# Fitting a minibinder to an archaeal polysaccharide deacetylase

A protein surface that mixes aromatic rings, exposed backbone and charges of both signs poses a problem of matching. A binder must cover the nonpolar parts while replacing the hydrogen bonds that polar groups lose when water is displaced. Here that surface belongs to an archaeal protein of the polysaccharide deacetylase family, and its partner is a 65-residue minibinder.

Target sequence: MDADRDVNIPIPGSVAAGSIDRGSGTGPRFSSSERGMRILADLLDGLGVRGTFFMEGRTAEVTDCSFLAGHCIGLHGYDHEDLTGAQTGVVPDVEAVLGRGFDAVSDAVSHPTCFRAPYMTAGPDILEVVRSLGISADSSVYTPVGGPTDPFEVDGMEEYPVPKMRDSAGKTIAAYLWPMHEGRRVPSDYVRMAEGLSHLVLATHTWHMVETREGGVMDEVWISENAERVRVVVEGILDQGFEPCVIGQ

Starting binder: DDESDDDDSIVTIHAVVEKDGKILAPYWNFKGDQPGLTEEEILEEFVKFFRKQYPKYKIISVELL

In silico complex, binder last:
């Protein structure tokens, strides 16, 4: 799970990300992510499953997230930076922002042991930087249809890819729950992805438990039903004989 | 219909690159600037971007996946 600012967007000319404009500008918001972290942690605890939370440093500083200490904690930048500058036109000081994020997450929860790049976008220099922080596992990469689903080694790091596959209609689906939260996919689409695999990384955002891109912050009935959809996916995969694990283990 | 936060313009590129005798063969998520680009145009954008941003790395090969 990515524990990042609400409905994050790259801001042209800025190192720091914003949140989607809902009438008061693109200033970052965190309340949907904060609540979503609790919902996901409670869901996983109820299943007896440890998850991996890739935490943005700013999010860790400004939310109540210390309850996540029983889960695996990862790093997700500090201000959800575009680490390559491909989207924003501005390249951050990667070493400085990741060091700052690492310290913020360590202070708020625990030392990060894995990394996921904001926007799943990183340059070739990123693995050296994250290794210098004592991190040995990465999950910043989608792999293509027919590509690897199992972890593989890159430059002394273990890569845990988020796979893409074909669904039953021949359309591309990734192991990322975003489309389900937005009403474009159903739980069985993701349960089906796991069939025949030895390893599956399944991803979402914490804020997506509470908020949608067009609907904003959703009502309590929707939030409860959306959490139930996530539970059905996780249980459906476990029922196939998968053992739950965290990134890097 | 696809995942990721945004749109269909995000592609996966397999790029083999080299620095100081070390070969890396990573997968790259790359967002092109314009919709409707061909695969070759997307690769050209990636190579142009990569050379500008990471001049200490030599591109050995690129492939759109």
């Amino acid at each position: 799970m990515d524990a990042d600012r609400d409905v994050n967007i790259p801001i042209p000319g800025s190192v720091a990300a914003g949140s989607i404009d809902r009438g008061s500008g693109t200033g970052p918001r965190f309340s949907s992510s904060e609540r979503g972290m609790r919902i996901l942690a409670d869901l996983l605890d109820g299943l007896g499953v440890r998850g991996t939370f890739f935490m943005e440093g700013r999010t860790a500083e400004v939310t109540d997230c210390s309850f996540l200490a029983g889960h695996c904690i990862g790093l997700h930048g500090y201000d959800h930076e575009d680490l390559t500058g491909a989207q924003t036109g501005v390249v951050p000081d990667v070493e400085a922002v990741l060091g700052r994020g690492f310290d913020a997450v360590s202070d708020a929860v625990s030392h990060p042991t894995c990394f996921r790049a904001p926007y799943m976008t990183a340059g070739p220099d990123i693995l050296e930087v994250v290794r210098s922080l004592g991190i040995s596992a990465d999950s910043s990469v989608y792999t293509p249809v027919g590509g690897p689903t199992d972890p593989f080694e890159v430059d002394g790091m273990e890569e845990y890819p988020v796979p893409k596959m074909r669904d039953s209609a021949g359309k591309t689906i990734a192991a990322y729950l975003w489309p389900m939260h937005e009403g474009r996919r159903v739980p069985s689409d993701y349960v089906r992805m796991a069939e025949g695999l030895s390893h599956l990384v399944l991803a979402t955002h914490t804020w997506h438990m509470v908020e949608t891109r067009e609907g904003g912050v959703m009502d309590e009935v929707w939030i409860s039903e959306n959490a139930e959809r996530v539970r059905v996916v996780v249980e459906g995969i476990l029922d196939q004989g998968f053992e739950p694990c965290v990134i890097g283990q | 219909d696809d995942e990721s936060d945004d749109d269909d313009s995000i592609v996966t590129i397999h790029a083999v690159v080299e620095k100081d005798g070390k070969i890396l063969a990573p997968y790259w998520n790359f967002k092109g600037d314009q919709p409707g680009l061909t695969e070759e145009e997307i690769l050209e954008e990636f190579v142009k971007f990569f050379r500008k941003q990471y001049p200490k790395y030599k591109i050995i090969s690129v492939e759109l996946l």

Binding was never measured; all structures and outcomes here are computed predictions.

In the starting model, the binder's third strand lays Y27 against target V141 and F152, and W28 against target G123 and P124, while N29 hydrogen-bonds to the target backbone. Aromatic residues in and after the second helix cover target loops, and the acidic first helix reaches target K164 and R213. Each variant is built on, and compared with, the incumbent, the best design so far. Mutations always refer to the binder.

## 1. E3W

E3W, in the first helix, leaves predicted affinity about the same. The glutamate forms a salt bridge with target K164 and rests against Y142, A174 and Y176. The tryptophan instead meets target Q87 and Y119, in a shifted pose that brings binder I10 onto target Y142. Gains and losses may cancel, and the starting design stays.

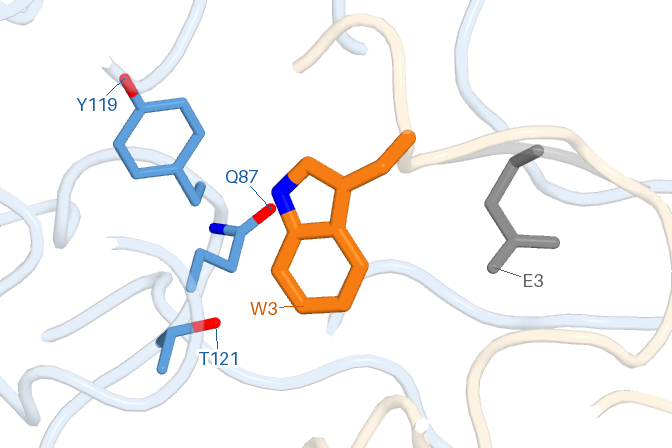
E3W near target Q87, Y119 and T121, with the old binder laid onto the new pose, the old side chain gray, the new one orange and target residues blue. The close-ups each come from a single predicted structure, whose polar contacts are dashed; the description keeps to bonds found in a majority of the models.

## 2. S4D

The neighbouring mutation S4D scores level with the incumbent. Serine only grazes target Y142 and W178, and aspartate only grazes W178, so there seems little to gain or lose. S4 is retained.

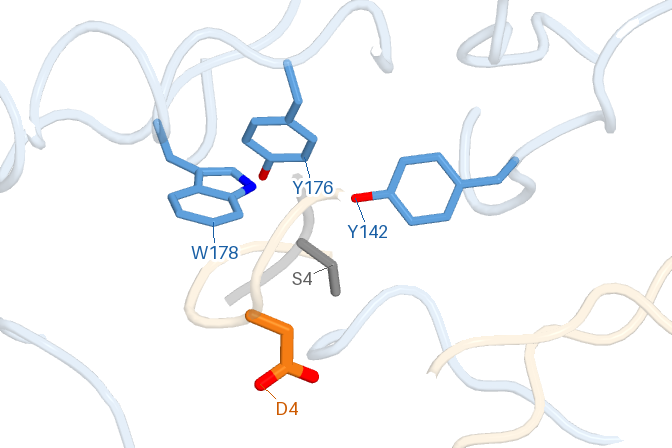
S4D with target Y142, Y176 and W178.

## 3. D7W

With D7W, also in the first helix, the modelled interface improves greatly. The aspartate has no stable partner, whereas the tryptophan lies against target Y142, T172, A174, Y176 and W178. A broad indole ring suits this largely aromatic patch, and burying it probably drives the gain.

The pose also shifts. Binder D8 now engages target R166 and T172, and the backbone of binder I10 hydrogen-bonds to target K164, while binder K22 loses its salt bridge to target D155. This variant becomes the incumbent.

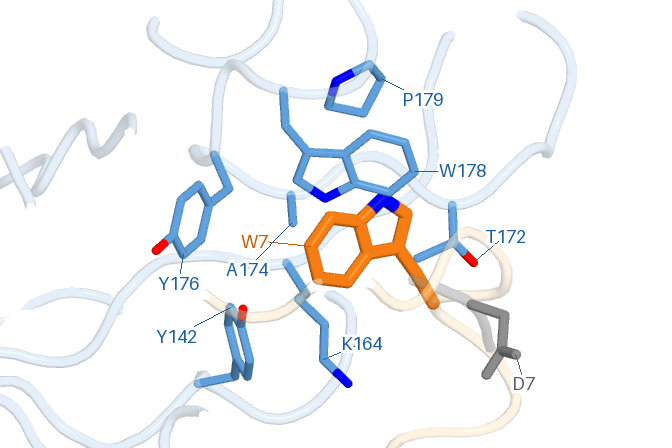
D7W among target Y142, T172, A174, Y176 and W178, with the old binder laid onto the new pose.

## 4. L24V

L24V, in the second strand, gives a better predicted binder. Both side chains rest on target D155, so the local contacts do not explain the gain. Valine's preference for strands may help, as may a new packing contact between binder W7 and target K164. The mutation is carried forward.

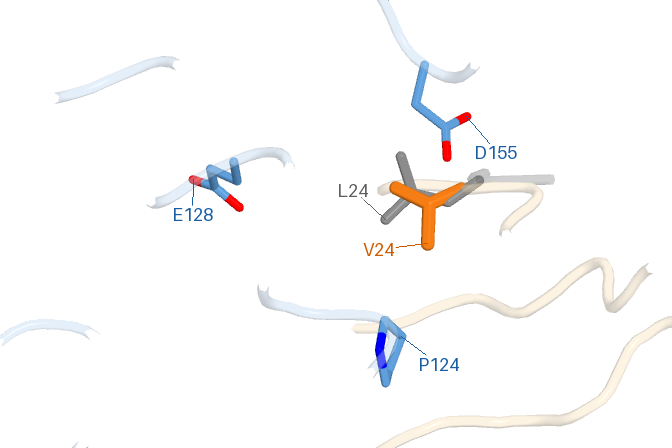
L24V with target P124, E128 and D155.

## 5. K22E

Reversing a second-strand charge with K22E is predicted to be harmless, without benefit. The lysine pairs with target E128 but also lies near the positive R131, while the glutamate holds no lasting contact. An attraction and a repulsion plausibly disappear together. The incumbent keeps K22.

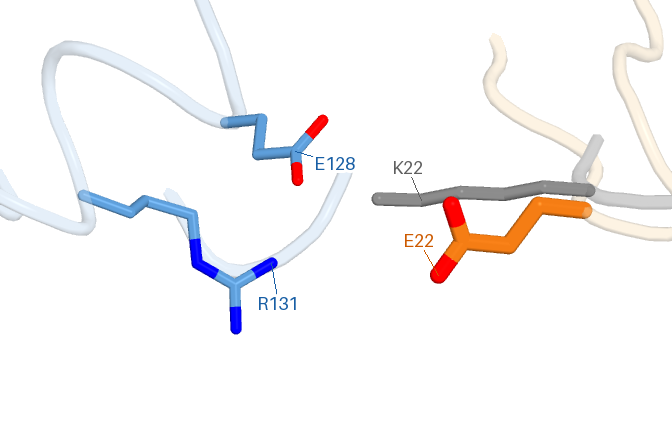
K22E with target E128 and R131.

## 6. V17M and K22H

When V17M in the first strand is combined with K22H, predicted affinity decreases sharply. Methionine presses on target P124, which valine only brushes, and histidine gives up the salt bridge to target E128. Binder T12 gains contact with target P144, but binder W28 loses target T84 and A122. The longer methionine may crowd this region, although neither mutation is tested alone. Both are discarded.

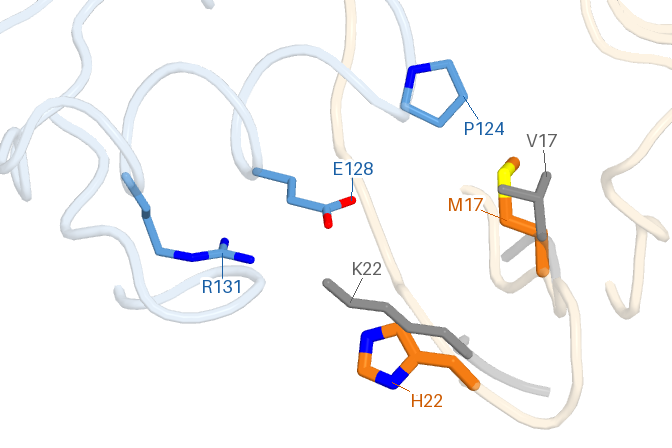
V17M and K22H with target P124, E128 and R131.

## 7. D1E and D5N

The variant carrying D1E and D5N scores below the incumbent. At the binder's N-terminus, D1 hydrogen-bonds with target H80, Y119 and H205, though it sits near the target's acidic D2 and D4. In the first helix, D5 touches target W178 and pairs with R184. Neither replacement keeps a steady contact, but the decline cannot be assigned to either one. The pair is dropped.

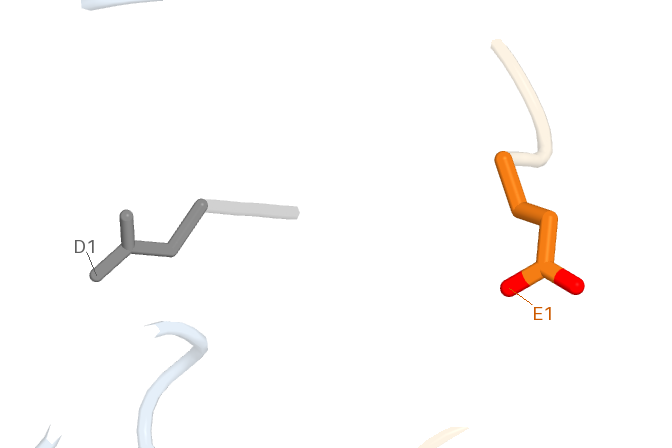
D1E, with the old binder laid onto the new pose and no target residue near enough to draw.

## 8. D1S

D1S alone makes no appreciable difference to predicted affinity. Serine loses the aspartate's hydrogen bonds and merely skims target N8 and H205. Those bonds may be worth little at a chain end, or relief from the nearby negative charges may offset them. The incumbent stands.

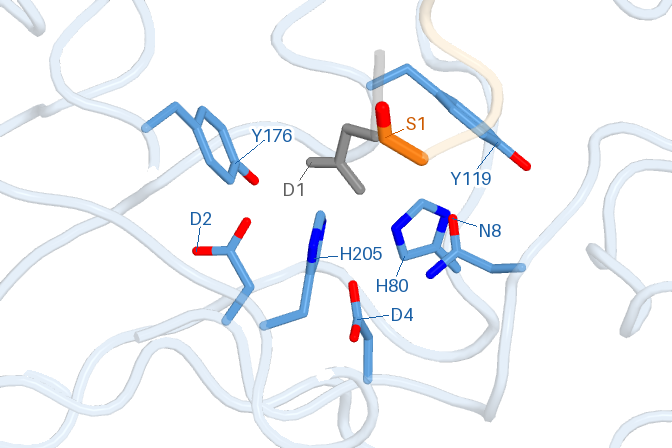
D1S with target D2, D4, N8, H80, Y119 and H205.

## 9. W7D

On restoring the starting residue with W7D, the modelled interface deteriorates severely. Aspartate keeps neither the packing on the aromatic patch nor the backbone hydrogen bond to target K164. Binder D8 also lets go of target R166 and T172, suggesting that the tryptophan helps position its neighbour. W7 stays.

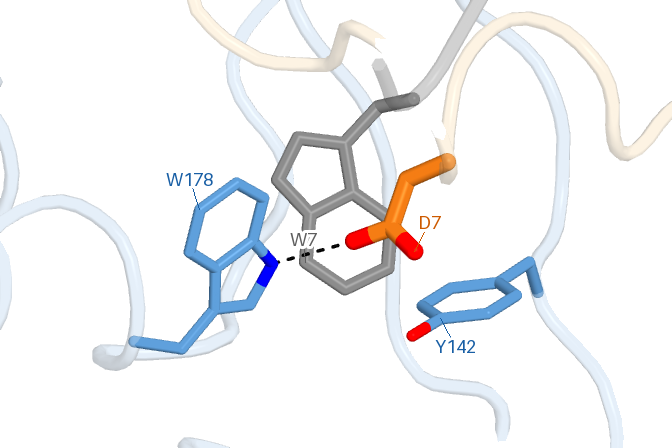
W7D near target Y142 and W178, with the old binder laid onto the new pose.

## 10. N29G

N29G, in the third strand, makes a far poorer predicted binder. Asparagine, whose amide can both donate and accept hydrogen bonds, engages the backbone of target M120, S140 and Y142. Glycine has no side chain to do this and makes only glancing contact with target M120 and T121. The pose shifts and binder W7 loses target Y142 and K164, so N29 appears to keep the wider interface aligned. It is retained.

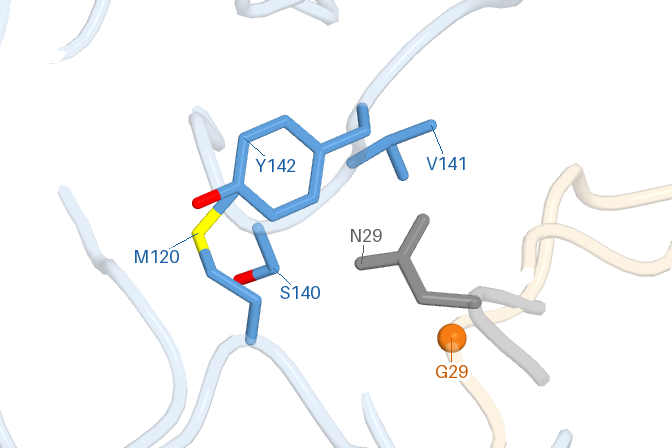
N29G with target M120, S140, V141 and Y142.

## 11. E3Y

The modelled interface is neither better nor worse with E3Y. In the incumbent's pose, E3 lies along target R213 and forms a salt bridge with it. Tyrosine preserves the packing without the charge, which suggests that this ion pair is dispensable. The mutation is not adopted.

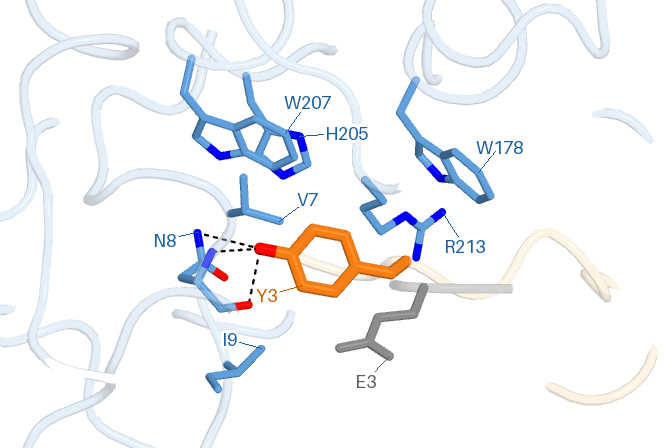
E3Y with target R213 and nearby W178, H205 and W207.

## 12. D1N

D1N scores about the same as the incumbent. Asparagine trades the terminal hydrogen bonds for faint contact with target N8, Y119 and R213. As with serine, removing a negative charge near target acids may compensate. D1 remains.

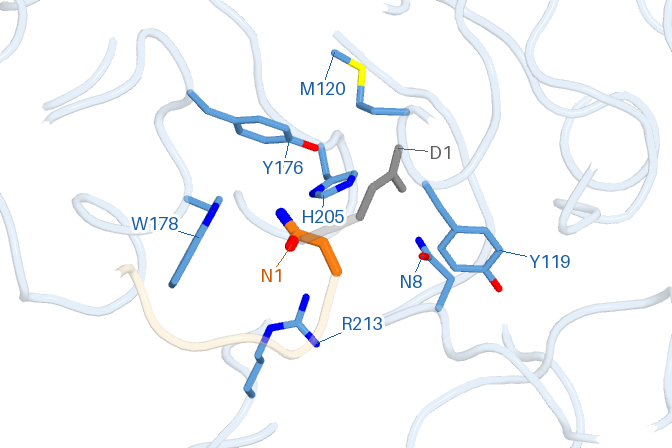
D1N with target N8, Y119, H205 and R213.

## 13. D1H and N29H

Together, D1H and N29H are predicted to be very harmful. H1 finds no regular partner, and H29 touches target Y142 without the asparagine's hydrogen bonds to the backbone. The pose shifts, moving binder W7 from target Y142 to H208 and R213. Given the earlier single mutations, position 29 is the likelier cause, though this variant does not isolate it. Neither change is kept.

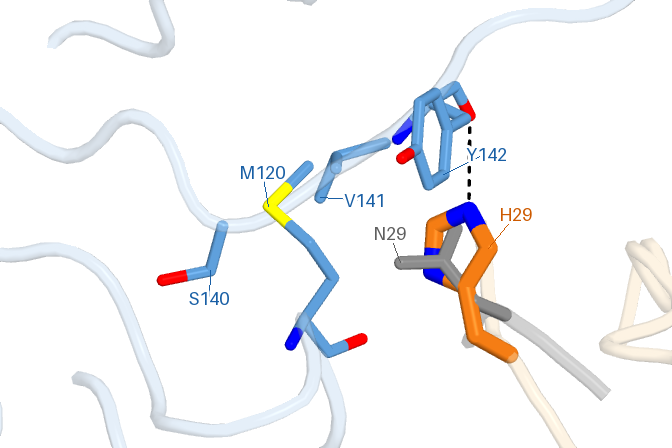
N29H with target M120, S140, V141 and Y142.

## 14. D8S

Predicted affinity decreases with D8S in the first helix. The aspartate forms a salt bridge with target R166 and a hydrogen bond with T172, while the shorter, neutral serine scarcely reaches T172. This carboxylate seems to make a real contribution in the model, and it stays.

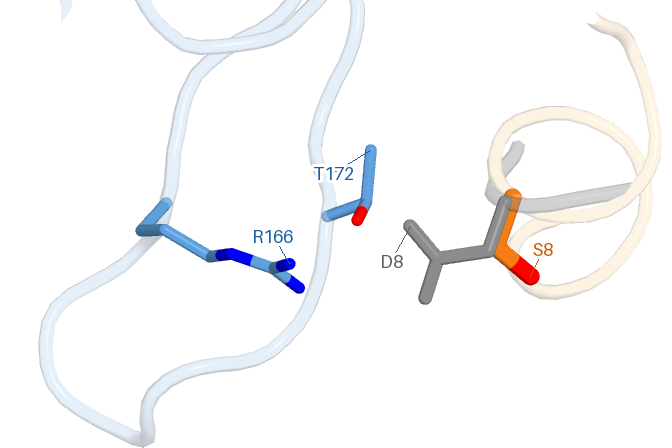
D8S with target R166 and T172.

## 15. W7D and Y54F

Pairing W7D with Y54F, in the loop after the second helix, yields a variant that scores far below the incumbent. D7 retains only a slight touch on target W178. F54 keeps the tyrosine's contact with target P124 and adds T84 and G123. W7D alone already causes a large decline, so the value of Y54F is unresolved. The incumbent is unchanged.

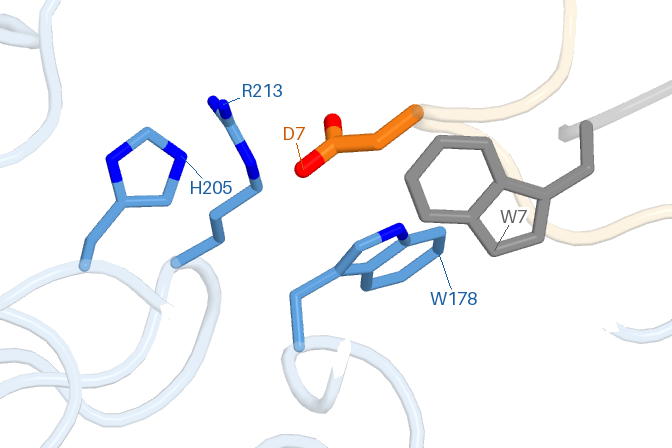
W7D near target W178, H205 and R213, with the old binder laid onto the new pose.

## 16. D5E and W28M

With D5E in the first helix and W28M in the third strand, predicted affinity increases. E5 gives up the aspartate's contacts with target W178 and R184. M28 still covers target G123 and P124 but no longer reaches T84 or A122. Elsewhere, binder I10 gains packing on target Y142, and binder N29 loses it on target V141.

These changes are mostly losses and do not readily explain the result. A flexible methionine might let the strands settle better, but neither mutation can be credited alone. Both enter the incumbent.

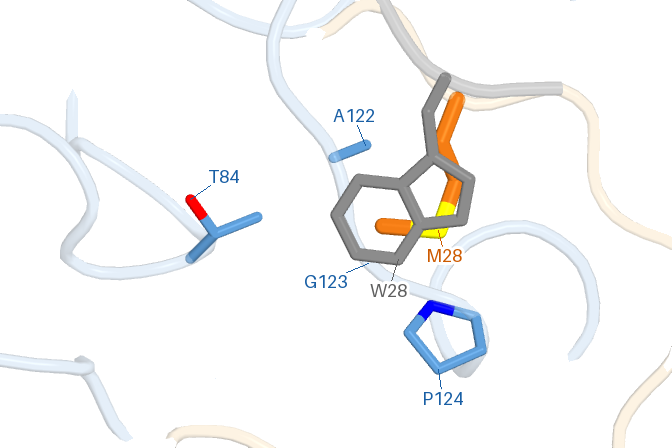
W28M with target T84, A122, G123 and P124.

## 17. V24K

V24K gives a predicted binder on a par with the new incumbent. Lysine exchanges valine's contact with target D155 for salt bridges to D125 and E128, while binder A25 loses its backbone hydrogen bond to target D155. Surface ion pairs compete with water and may only repay that loss. V24 is kept.

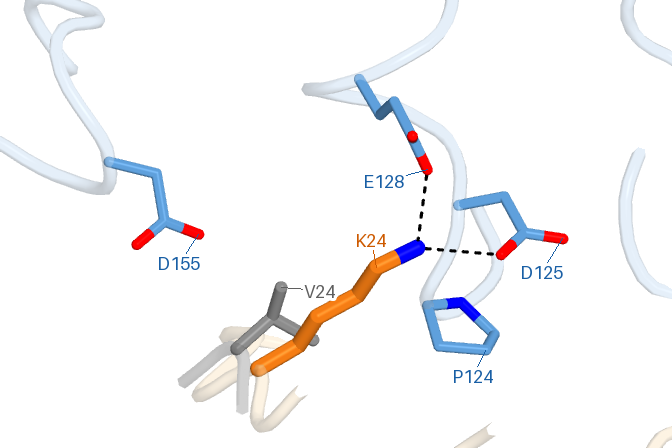
V24K with target P124, D125, E128 and D155.

## 18. W7S

The modelled interface deteriorates with W7S. Serine preserves the backbone hydrogen bond to target K164 but cannot cover the aromatic patch. That surviving bond may explain why the decline is milder than with aspartate, although the backgrounds differ. The tryptophan is retained.

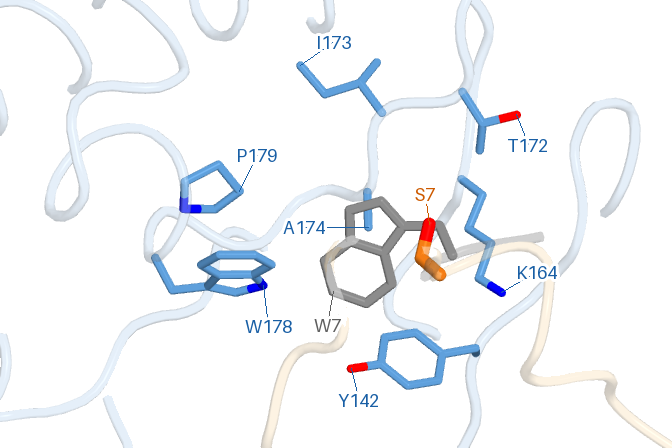
W7S with target Y142, K164, T172, I173, A174 and W178.

## The resulting design

The best design carries D5E, D7W, L24V and W28M. It is a far better predicted binder than the start, and its interface is modelled with confidence.

Final binder: DDESEDWDSIVTIHAVVEKDGKIVAPYMNFKGDQPGLTEEEILEEFVKFFRKQYPKYKIISVELL

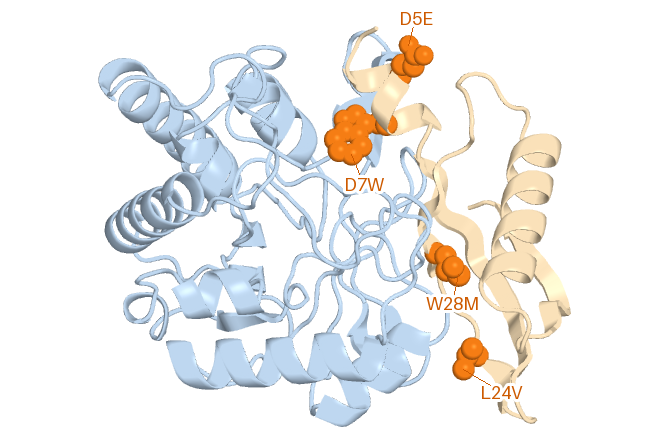
The final complex, with the target pale blue, the binder pale orange and side chains that differ from the start as orange spheres.

## What this target asks of a binder

The predictions favor tryptophan at binder position 7, covering the patch around target Y142, Y176 and W178, and asparagine at 29, bonding to the backbone of target M120, S140 and Y142. Aspartate at 8 supports them by engaging target R166 and T172.

Valine is preferred to leucine at 24, with lysine doing about as well as valine, and methionine at 28 is favored in combination with glutamate at 5. Binder Y27, F49, F50, Y54 and Y57 supply further packing, though none is tested alone. Positions 1, 3, 4 and 22 tolerate the single mutations tried, without gain.

The models argue against small polar residues at 7, removal of the carboxylate at 8 and loss of the amide at 29, and against the pairs V17M with K22H and D1E with D5N. Overall, they favor securing the aromatic patch and the exposed backbone over adding salt bridges elsewhere.